Student: The target is a glutathione transferase from Panagrolaimus: MENAQIDSIFDIYKDAFKEAAGIYMWVKSPYYNQVPVFYHEIVEKQYGKLEDMKPKYDEAIEFYWPLIQKRLDKSGTGFFVSKLSWADFFLADKIETAMNLDENFEKKFPKMIEYKNRIHSEPKIQEYLKNRKESFY

The starting nanobody, numbered sequentially along its chain, is: QVQLQESGGGLVQAGGSLRLSCAASGNSFSLPFMGWYRQAPGKEREFVAAISNKGITGYADSVKGRFTISRDNAKNTVYLQMNSLKPEDTAVYYCASLIGRYWGQGTQVTVSS

Backbone model:
């Protein structure tokens, strides 16, 4: 069922990018420099430095995006399921995050860039981006 | 979206104790770091304590040894045990998750001399 497919991409994303992979994204965000220094100490103690976290982030990228591309190709509609849904807006947002964090993402996943651009042309995207604009996690 | 709700504040005499609770709810990503902040009248909000989802803690120097932060991941709840309270601990105490930039509404703690 399409709702189960849609829910699964969120759950798979959360599992793939949890712990060190997710913290890598937060540490790379502009918000990390705005927290008390005690957070930096706890993060380093629990997750190490960026060089320790990056391999976990890379593993998550190499697991998640090929999966999404395969499902998008199977759909055959240009949308994740039969028509435009919140899944497309979620995925487009996360593609943008991946592009910001990995200069090679576009070369690795050019179909994801094409998909993101198509979804970002949709009239309803501004409501979604307004509600999700400040999240890097 | 995550919602944070503090409870447990009140009036206590110097030397006394209070335990604050922060219940987290929502259907977003997990909250790997939770913290407590406080703001006294006319002062800037200041960091008090933080805890990771694996129990690693950090404290402001002003509360170290007197306050203990803990969490129950099954209940999505964070606690601040405040012992040996002083009048200068008087403030509104806020629970926060800085990854998602979520803040609670605050709970008043008043320590009388």
């Amino acid at each position: 069922m399409e709702n189960a497919q849609i829910d699964s991409i969120f759950d798979i994303y959360k599992d793939a990018f949890k712990e060190a992979a997710g913290i890598y994204m937060w540490v790379k965000s502009p918000y990390y420099n705005q927290v008390p220094v005690f957070y930096h100490e706890i993060v380093e103690k629990q997750y190490g430095k960026l060089e320790d976290m990056k391999p976990k982030y890379d593993e998550a990228i190499e697991f998640y995006w090929p999966l999404i591309q395969k499902r998008l190709d199977k759909s055959g509609t240009g949308f994740f399921v039969s028509k435009l849904s919140w899944a497309d807006f979620f995925l487009a947002d996360k593609i943008e995050t991946a592009m910001n964090l990995d200069e090679n993402f576009e070369k690795k996943f050019p179909k994801m860039i094409e998909y993101k651009n198509r979804i970002h042309s949709e009239p309803k995207i501004q409501e979604y981006l307004k509600n999700r604009k400040e999240s890097f996690y | 979206q995550v919602q944070l709700q503090e409870s447990g504040g009140g009036l206590v005499q110097a030397g006394g104790s209070l335990r604050l609770s922060c219940a987290a709810s929502g259907n977003s990503f997990s909250l790997p770091f939770m913290g407590w902040y406080r703001q006294a009248p006319g002062k800037e909000r200041e960091f008090v304590a933080a805890i990771s989802n694996k129990g690693i803690t950090g404290y402001a120097d002003s509360v170290k040894g007197r306050f203990t932060i803990s969490r129950d991941n099954a209940k999505n709840t964070v606690y601040l045990q405040m012992n040996s309270l002083k009048p200068e601990d008087t403030a509104v105490y806020y629970c926060a998750s800085l990854i998602g930039r979520y803040w609670g509404q605050g709970t008043q703690v008043t320590v009388s001399s």

Tutor: Every structure here, and the effect of every sequence change, is computed rather than measured.

Student: The binder's Phe33, in CDR1, lies against the target's Ile23, Trp26, Tyr39, Ile42, Val43 and Tyr47. Does Phe33Trp bring stronger predicted binding than the starting design?

Tutor: No, predicted binding weakens greatly, and no reliable pose emerges. The larger indole probably cannot fit among these hydrophobic helix residues.

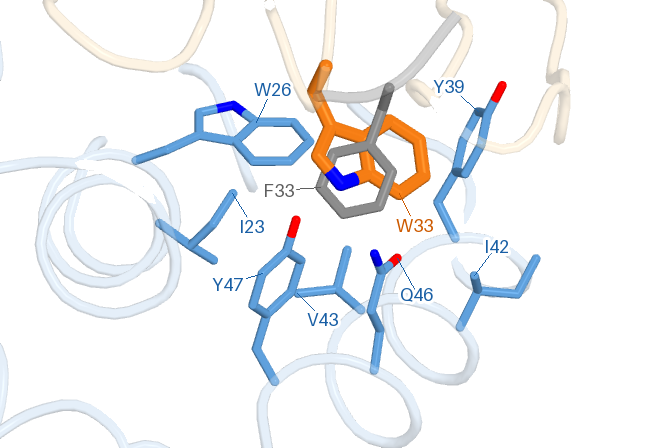
Phe33Trp, with the old side chain gray, the new one orange and target residues, including Trp26, Tyr39 and Ile42, blue. The close-ups each come from a single predicted structure, whose polar contacts are dashed; the text goes by what most predictions agree on, which may be fewer bonds.

Student: Asn27 in CDR1 only grazes the target's Phe10. How would you rate Asn27His?

Tutor: Neutral, most likely. Histidine finds no lasting contact, which suggests this position lies outside the main interface.

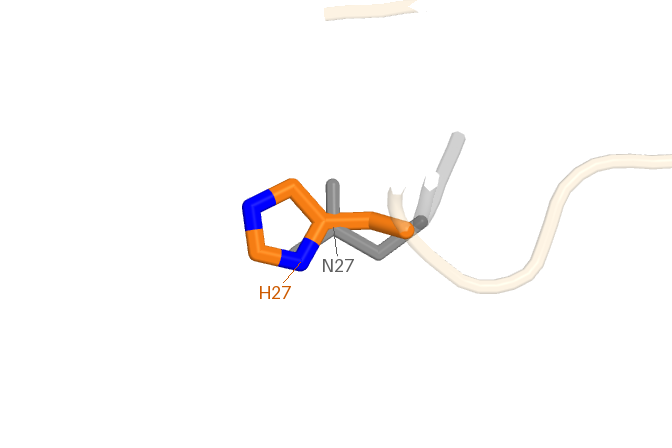
Asn27His, with the old binder overlaid on the new pose and no target residue near enough to draw.

Student: Asn53 in CDR2 hydrogen-bonds to the target's Glu19 and Gln46. Does Asn53Ile reduce binding?

Tutor: Yes, sharply, in the prediction, and the pose becomes uncertain. Isoleucine's side chain cannot form hydrogen bonds, so it probably leaves both polar partners unsatisfied.

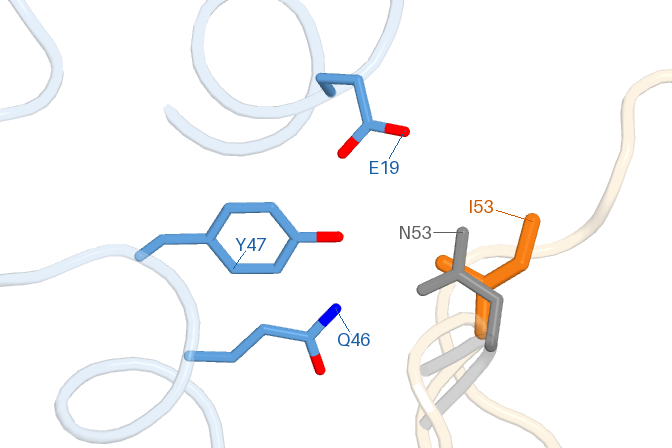
Asn53Ile beside the target's Glu19, Gln46 and Tyr47.

Student: Leu98 in CDR3 rests on the target's Val35 and Tyr39. Does Leu98Glu strengthen binding?

Tutor: No, modelled binding is far weaker, with no dependable pose. Pressing a carboxylate against this greasy patch probably strips away its water without offering anything in return.

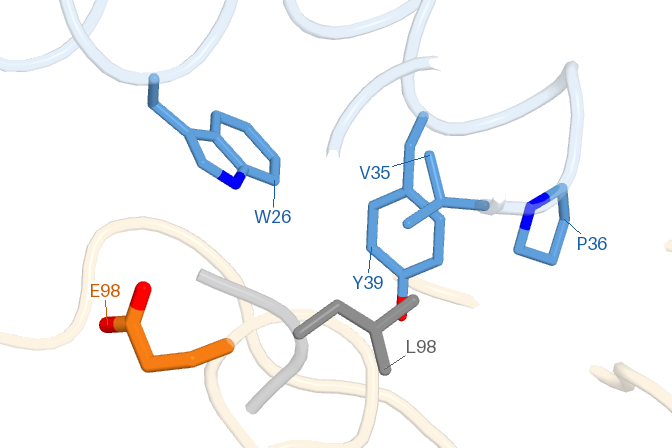
Leu98Glu with the target's Trp26, Val35, Pro36 and Tyr39.

Student: Asn27 brushes the target's Phe10, and Tyr59 in CDR2 brushes its Phe38. What is your rating of Asn27Met/Tyr59Ser?

Tutor: Probably neutral. Neither new residue keeps a steady hold on the target, and the old ones seem to have had little to lose.

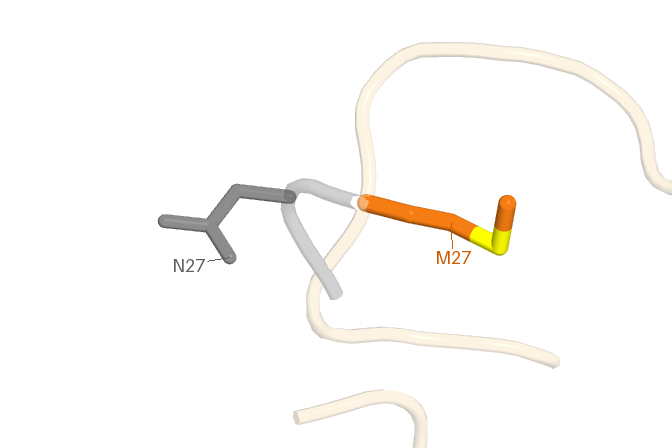
Asn27Met, with the old binder superimposed on the new pose and no target residue in range.

Student: Ser52 in CDR2 hydrogen-bonds to the target's Gln46. Does Ser52Thr lower binding?

Tutor: Yes, predicted binding is plainly lower, and the mutant cannot be placed with confidence. Threonine keeps the hydroxyl, but its extra methyl may crowd the site or turn that hydroxyl away from Gln46.

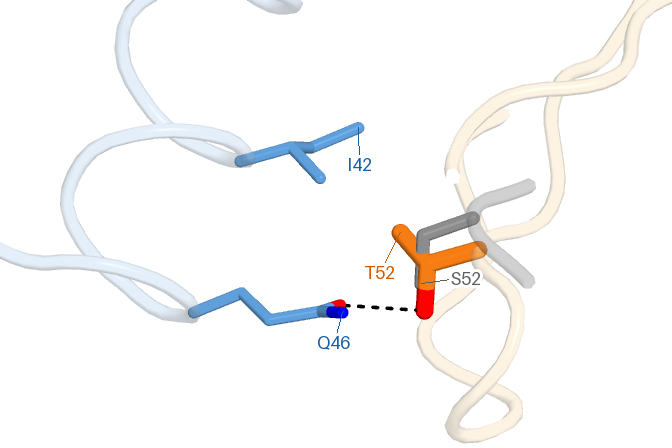
Ser52Thr next to the target's Ile42 and Gln46.

Student: Arg101 in CDR3 leans on the target's Tyr31 and Glu134, making both a salt bridge and a backbone hydrogen bond with Glu134. Does Arg101Asn give stronger binding?

Tutor: Yes, stronger binding is predicted, and this mutant becomes the template for later changes. Asn101 makes no steady target contact, so the contacts don't explain the gain. An exposed salt bridge can be worth less than it looks, since water competes for both charges.

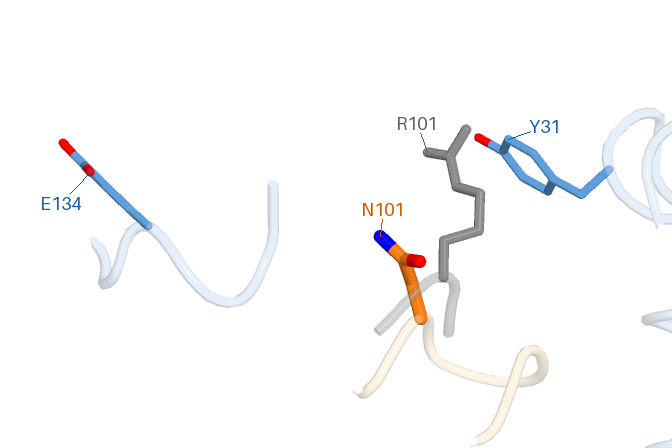
Arg101Asn with the target's Tyr31 and Glu134.

Student: Gly35, at the end of CDR1, just reaches the target's Tyr39. How does Gly35Pro rate?

Tutor: Very harmful, most likely, and no trustworthy pose is found. Proline restricts the backbone and lacks an amide hydrogen, so it may distort the strand supporting the binding face.

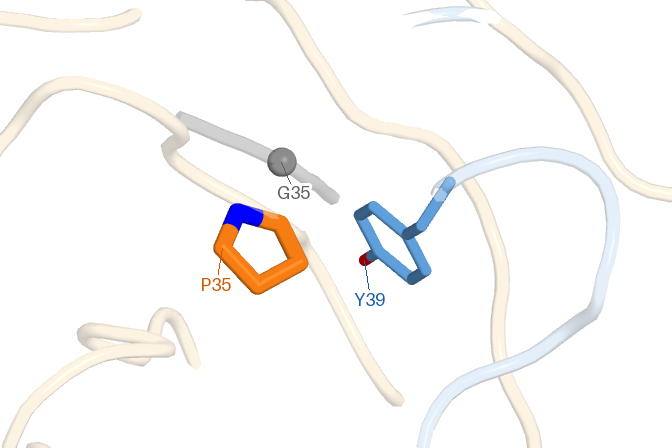
Gly35Pro near the target's Tyr39.

Student: In CDR2, Ala50 sits against the target's Tyr39, and Ile56 against its Ile42, Lys45 and Gln46. Does Ala50Tyr/Ile56Asp reduce binding?

Tutor: Yes, computed binding falls steeply, and the pose is unresolved. Tyrosine may be too bulky, while aspartate removes a hydrophobic surface from the helix. Either or both could be responsible.

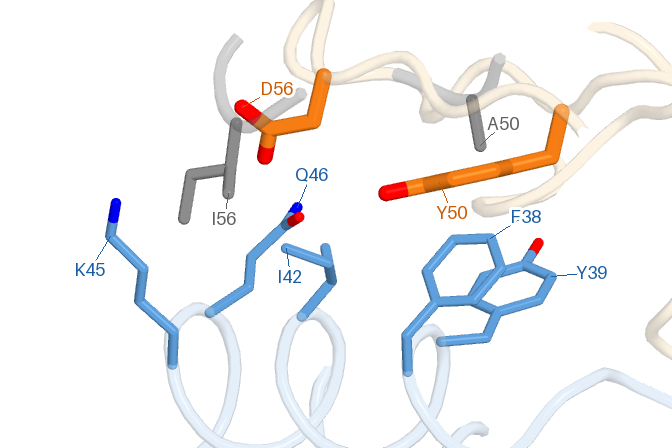
Ala50Tyr/Ile56Asp with the target's Phe38, Tyr39, Ile42, Lys45 and Gln46.

Student: Ser52 and Asn53 both hydrogen-bond to the target's Gln46, and Asn53 also to its Glu19. Does Ser52Gly/Asn53Trp bind more strongly than the template?

Tutor: No, it is predicted to bind far more weakly, without a convincing pose. Losing the hydroxyl and the amide together probably dismantles this polar network, though their shares cannot be separated here.

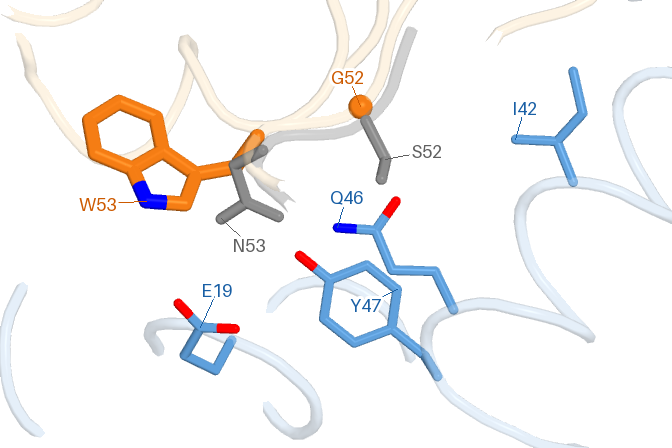
Ser52Gly/Asn53Trp with the target's Glu19, Ile42, Gln46 and Tyr47.

Student: Gly58 in CDR2 makes only glancing contact with the target's Ile42. How would you judge Gly58Ser?

Tutor: Strongly harmful, most likely. Serine does pack against Ile42, and the binder's Tyr37 gains packing on the target's Tyr39. But the binder's Pro32 loses the target's Ile23, and its Phe47 loses the target's Pro36. A hydroxyl may suit this nonpolar spot poorly and nudge the binder out of position.

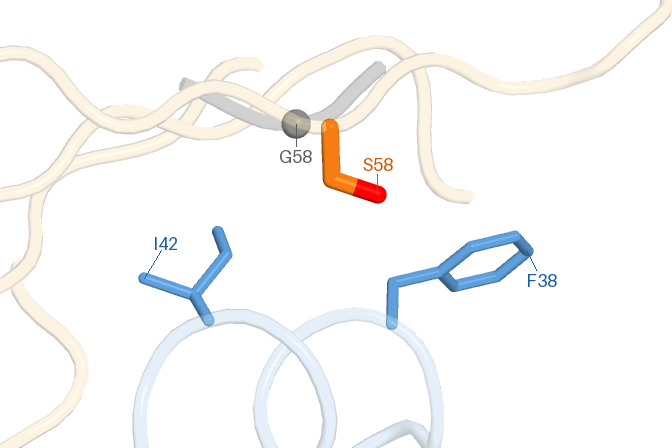
Gly58Ser beside the target's Phe38 and Ile42.

Student: In the current template, Asn27 skims the target's Lys14. Does Asn27Val cost any binding?

Tutor: No, predicted binding holds. Like histidine and methionine, valine has no stable partner here, so the side chain seems to matter little.

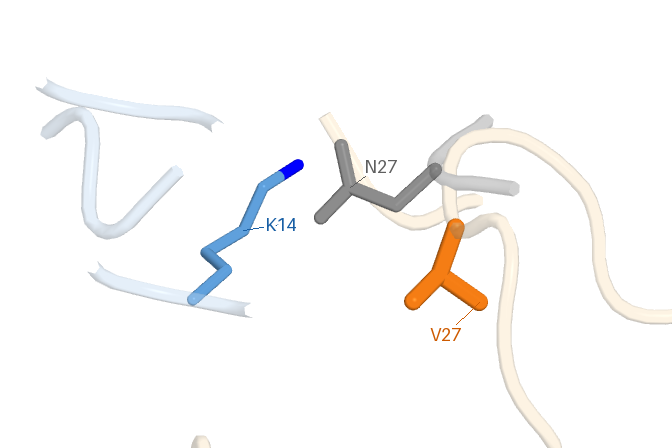
Asn27Val with the target's Lys14.

Student: Pro32 in CDR1 touches the target's Ile23, and Leu98 its Val35 and Tyr39. Does Pro32Ile/Leu98Val make binding stronger?

Tutor: Yes, modelled binding improves, and both changes enter the template. Ile32 only lightly touches the target's Glu19, Ile23, Gln46 and Tyr47, while Val98 keeps leucine's partners and adds the target's Trp26. The binder's Phe29 now settles on the target's Gly22 and Ile23, and its Tyr37 on the target's Pro36. The loops may seat better overall, but neither change can be credited alone.

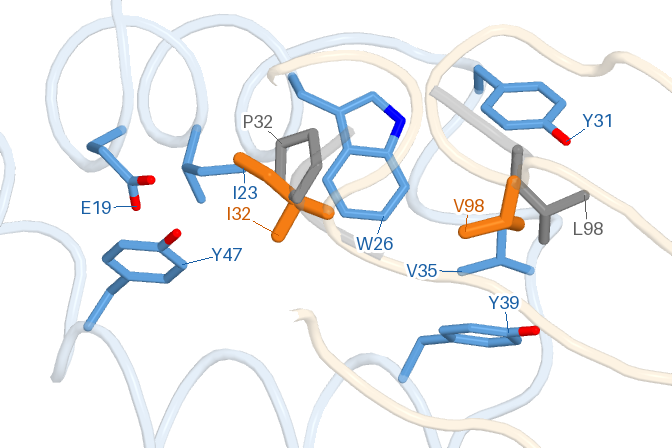
Pro32Ile/Leu98Val with target residues including Glu19, Ile23, Trp26, Val35 and Tyr39.

Student: Tyr59 is at the fringe of the target's Phe38. How do you rate Tyr59Phe?

Tutor: Neutral, in all likelihood. Phenylalanine keeps the same faint contact, so the hydroxyl appears dispensable.

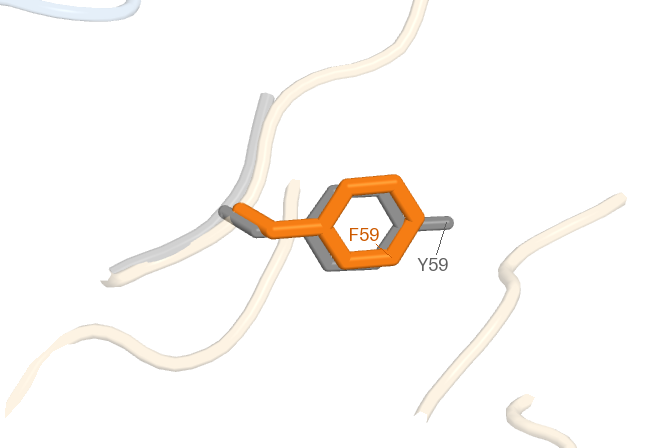
Tyr59Phe, with no target residue close enough to draw.

Student: Ser52 hydrogen-bonds to the target's Gln46, and Ile99 in CDR3 lies on its Trp26. Does Ser52Phe/Ile99Trp weaken binding?

Tutor: Yes, a large loss is predicted, with no credible pose. Phenylalanine removes the hydroxyl and adds bulk where even threonine fares poorly. That could suffice, so the effect of Trp99 remains unknown.

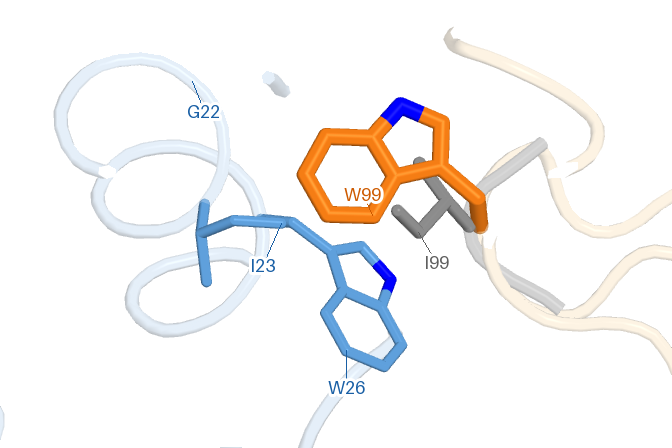
Ile99Trp with the target's Gly22, Ile23 and Trp26.

Student: Phe33 now contacts the target's Trp26, Tyr39, Ile42, Val43 and Tyr47, while Gly58 hardly reaches its Ile42. Does Phe33Leu/Gly58Ala bring stronger binding?

Tutor: Yes, computed binding is stronger, and this pair joins the template. Leu33 keeps only Trp26 and Tyr39, but Ala58 packs against the target's Phe38 and Ile42, and the binder's Ile32 gains the target's Glu19. Leucine may relieve crowding, and alanine offers a methyl without serine's hydroxyl. That fits the Trp33 and Ser58 results, although neither change is tested alone.

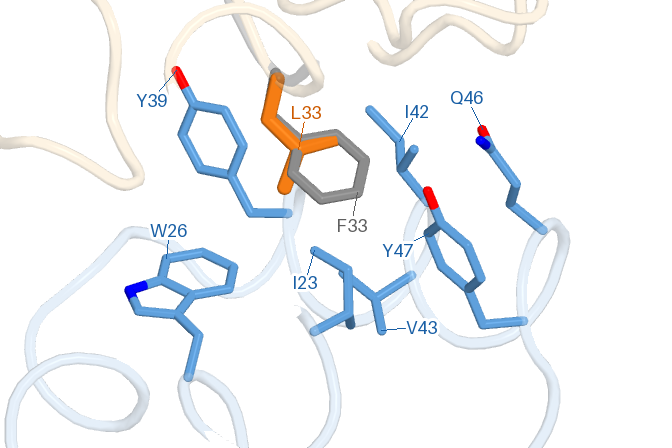
Phe33Leu amid target residues including Ile23, Trp26, Tyr39, Ile42 and Tyr47.

Student: Phe29 in CDR1 covers the target's Gly22, Ile23 and Tyr137, and Ala50 meets its Tyr39. What rating does Phe29Leu/Ala50Asn get?

Tutor: Very harmful, most likely. Both new residues keep the old partners, and only the contact between the binder's Ala58 and the target's Ile42 goes, which hardly explains so large a drop. Asparagine may be too big or polar beside Tyr39, or leucine may cover its patch less well.

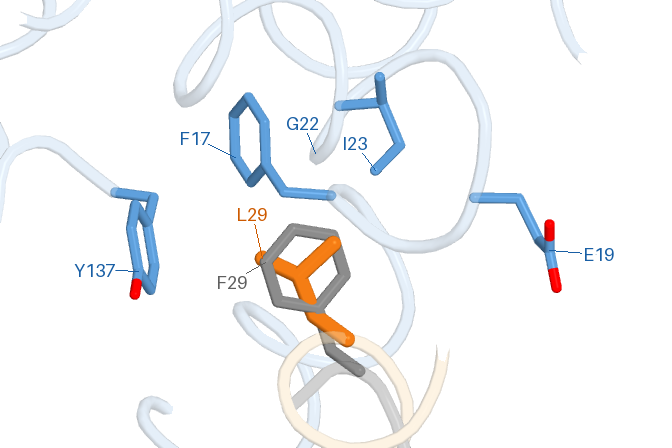
Phe29Leu with target residues including Gly22, Ile23 and Tyr137.

Student: Val98 nestles against the target's Trp26, Val35 and Tyr39. Does Val98Arg reduce binding?

Tutor: No, binding is expected to hold, and the template keeps valine. Arg98 loses Trp26 but retains Val35 and Tyr39, while the binder's Leu33 gains the target's Ile42. Arginine's long hydrocarbon stem may pack while its charge reaches water, something the shorter glutamate may not manage.

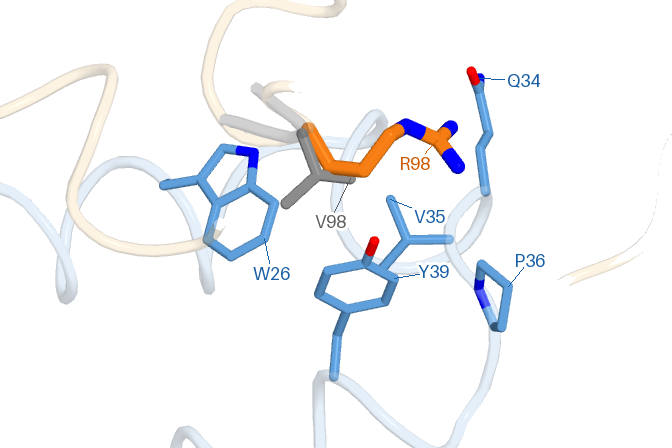
Val98Arg with the target's Trp26, Gln34, Val35, Pro36 and Tyr39.

Student: Which design comes out best overall?

Tutor: The one carrying Pro32Ile/Phe33Leu/Gly58Ala/Leu98Val/Arg101Asn, which has a confidently modelled interface and is predicted to bind far better than the start: QVQLQESGGGLVQAGGSLRLSCAASGNSFSLILMGWYRQAPGKEREFVAAISNKGITAYADSVKGRFTISRDNAKNTVYLQMNSLKPEDTAVYYCASVIGNYWGQGTQVTVSS

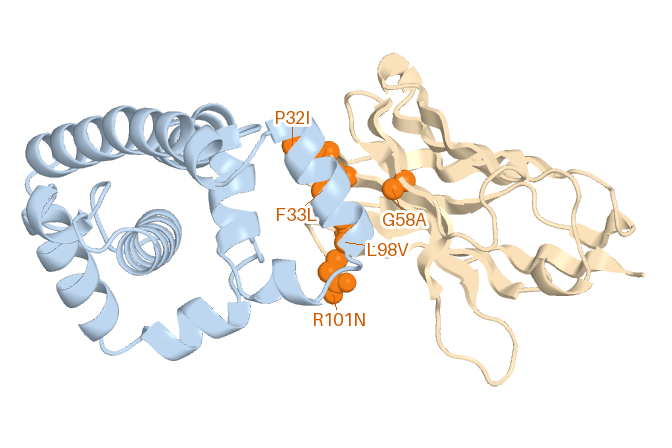
The final complex, with the target pale blue, the binder pale orange and the side chains that differ from the start as orange spheres.

Student: So what does this target want from a binder?

Tutor: The predictions favor a close, mostly hydrophobic fit around the target's Tyr39. The binder's Leu33, Ala50 and Val98 surround it, along with framework residues Phe47 and Tyr37, the latter adding a hydrogen bond. Leu33, Val98 and Ile99 also cover the target's Trp26. The binder's Phe29 and Ile32 cover the target's Ile23, and its Ile56 and Ala58 cover the target's Ile42.

They also favor small polar side chains at binder positions 52 and 53: serine bonding to the target's Gln46, and asparagine to both Gln46 and Glu19. Positions 27 and 59 look tolerant, and 101 does better with asparagine than with its salt-bridging arginine.

They disfavor tryptophan at 33, proline at 35, threonine at 52, isoleucine at 53, serine at 58 and glutamate at 98. Larger residues at 50, leucine at 29, aspartate at 56 and tryptophan at 99 are suspect, but appear only in paired changes. Overall, the predictions favor modest nonpolar side chains in the core, with the CDR2 hydrogen bonds left intact.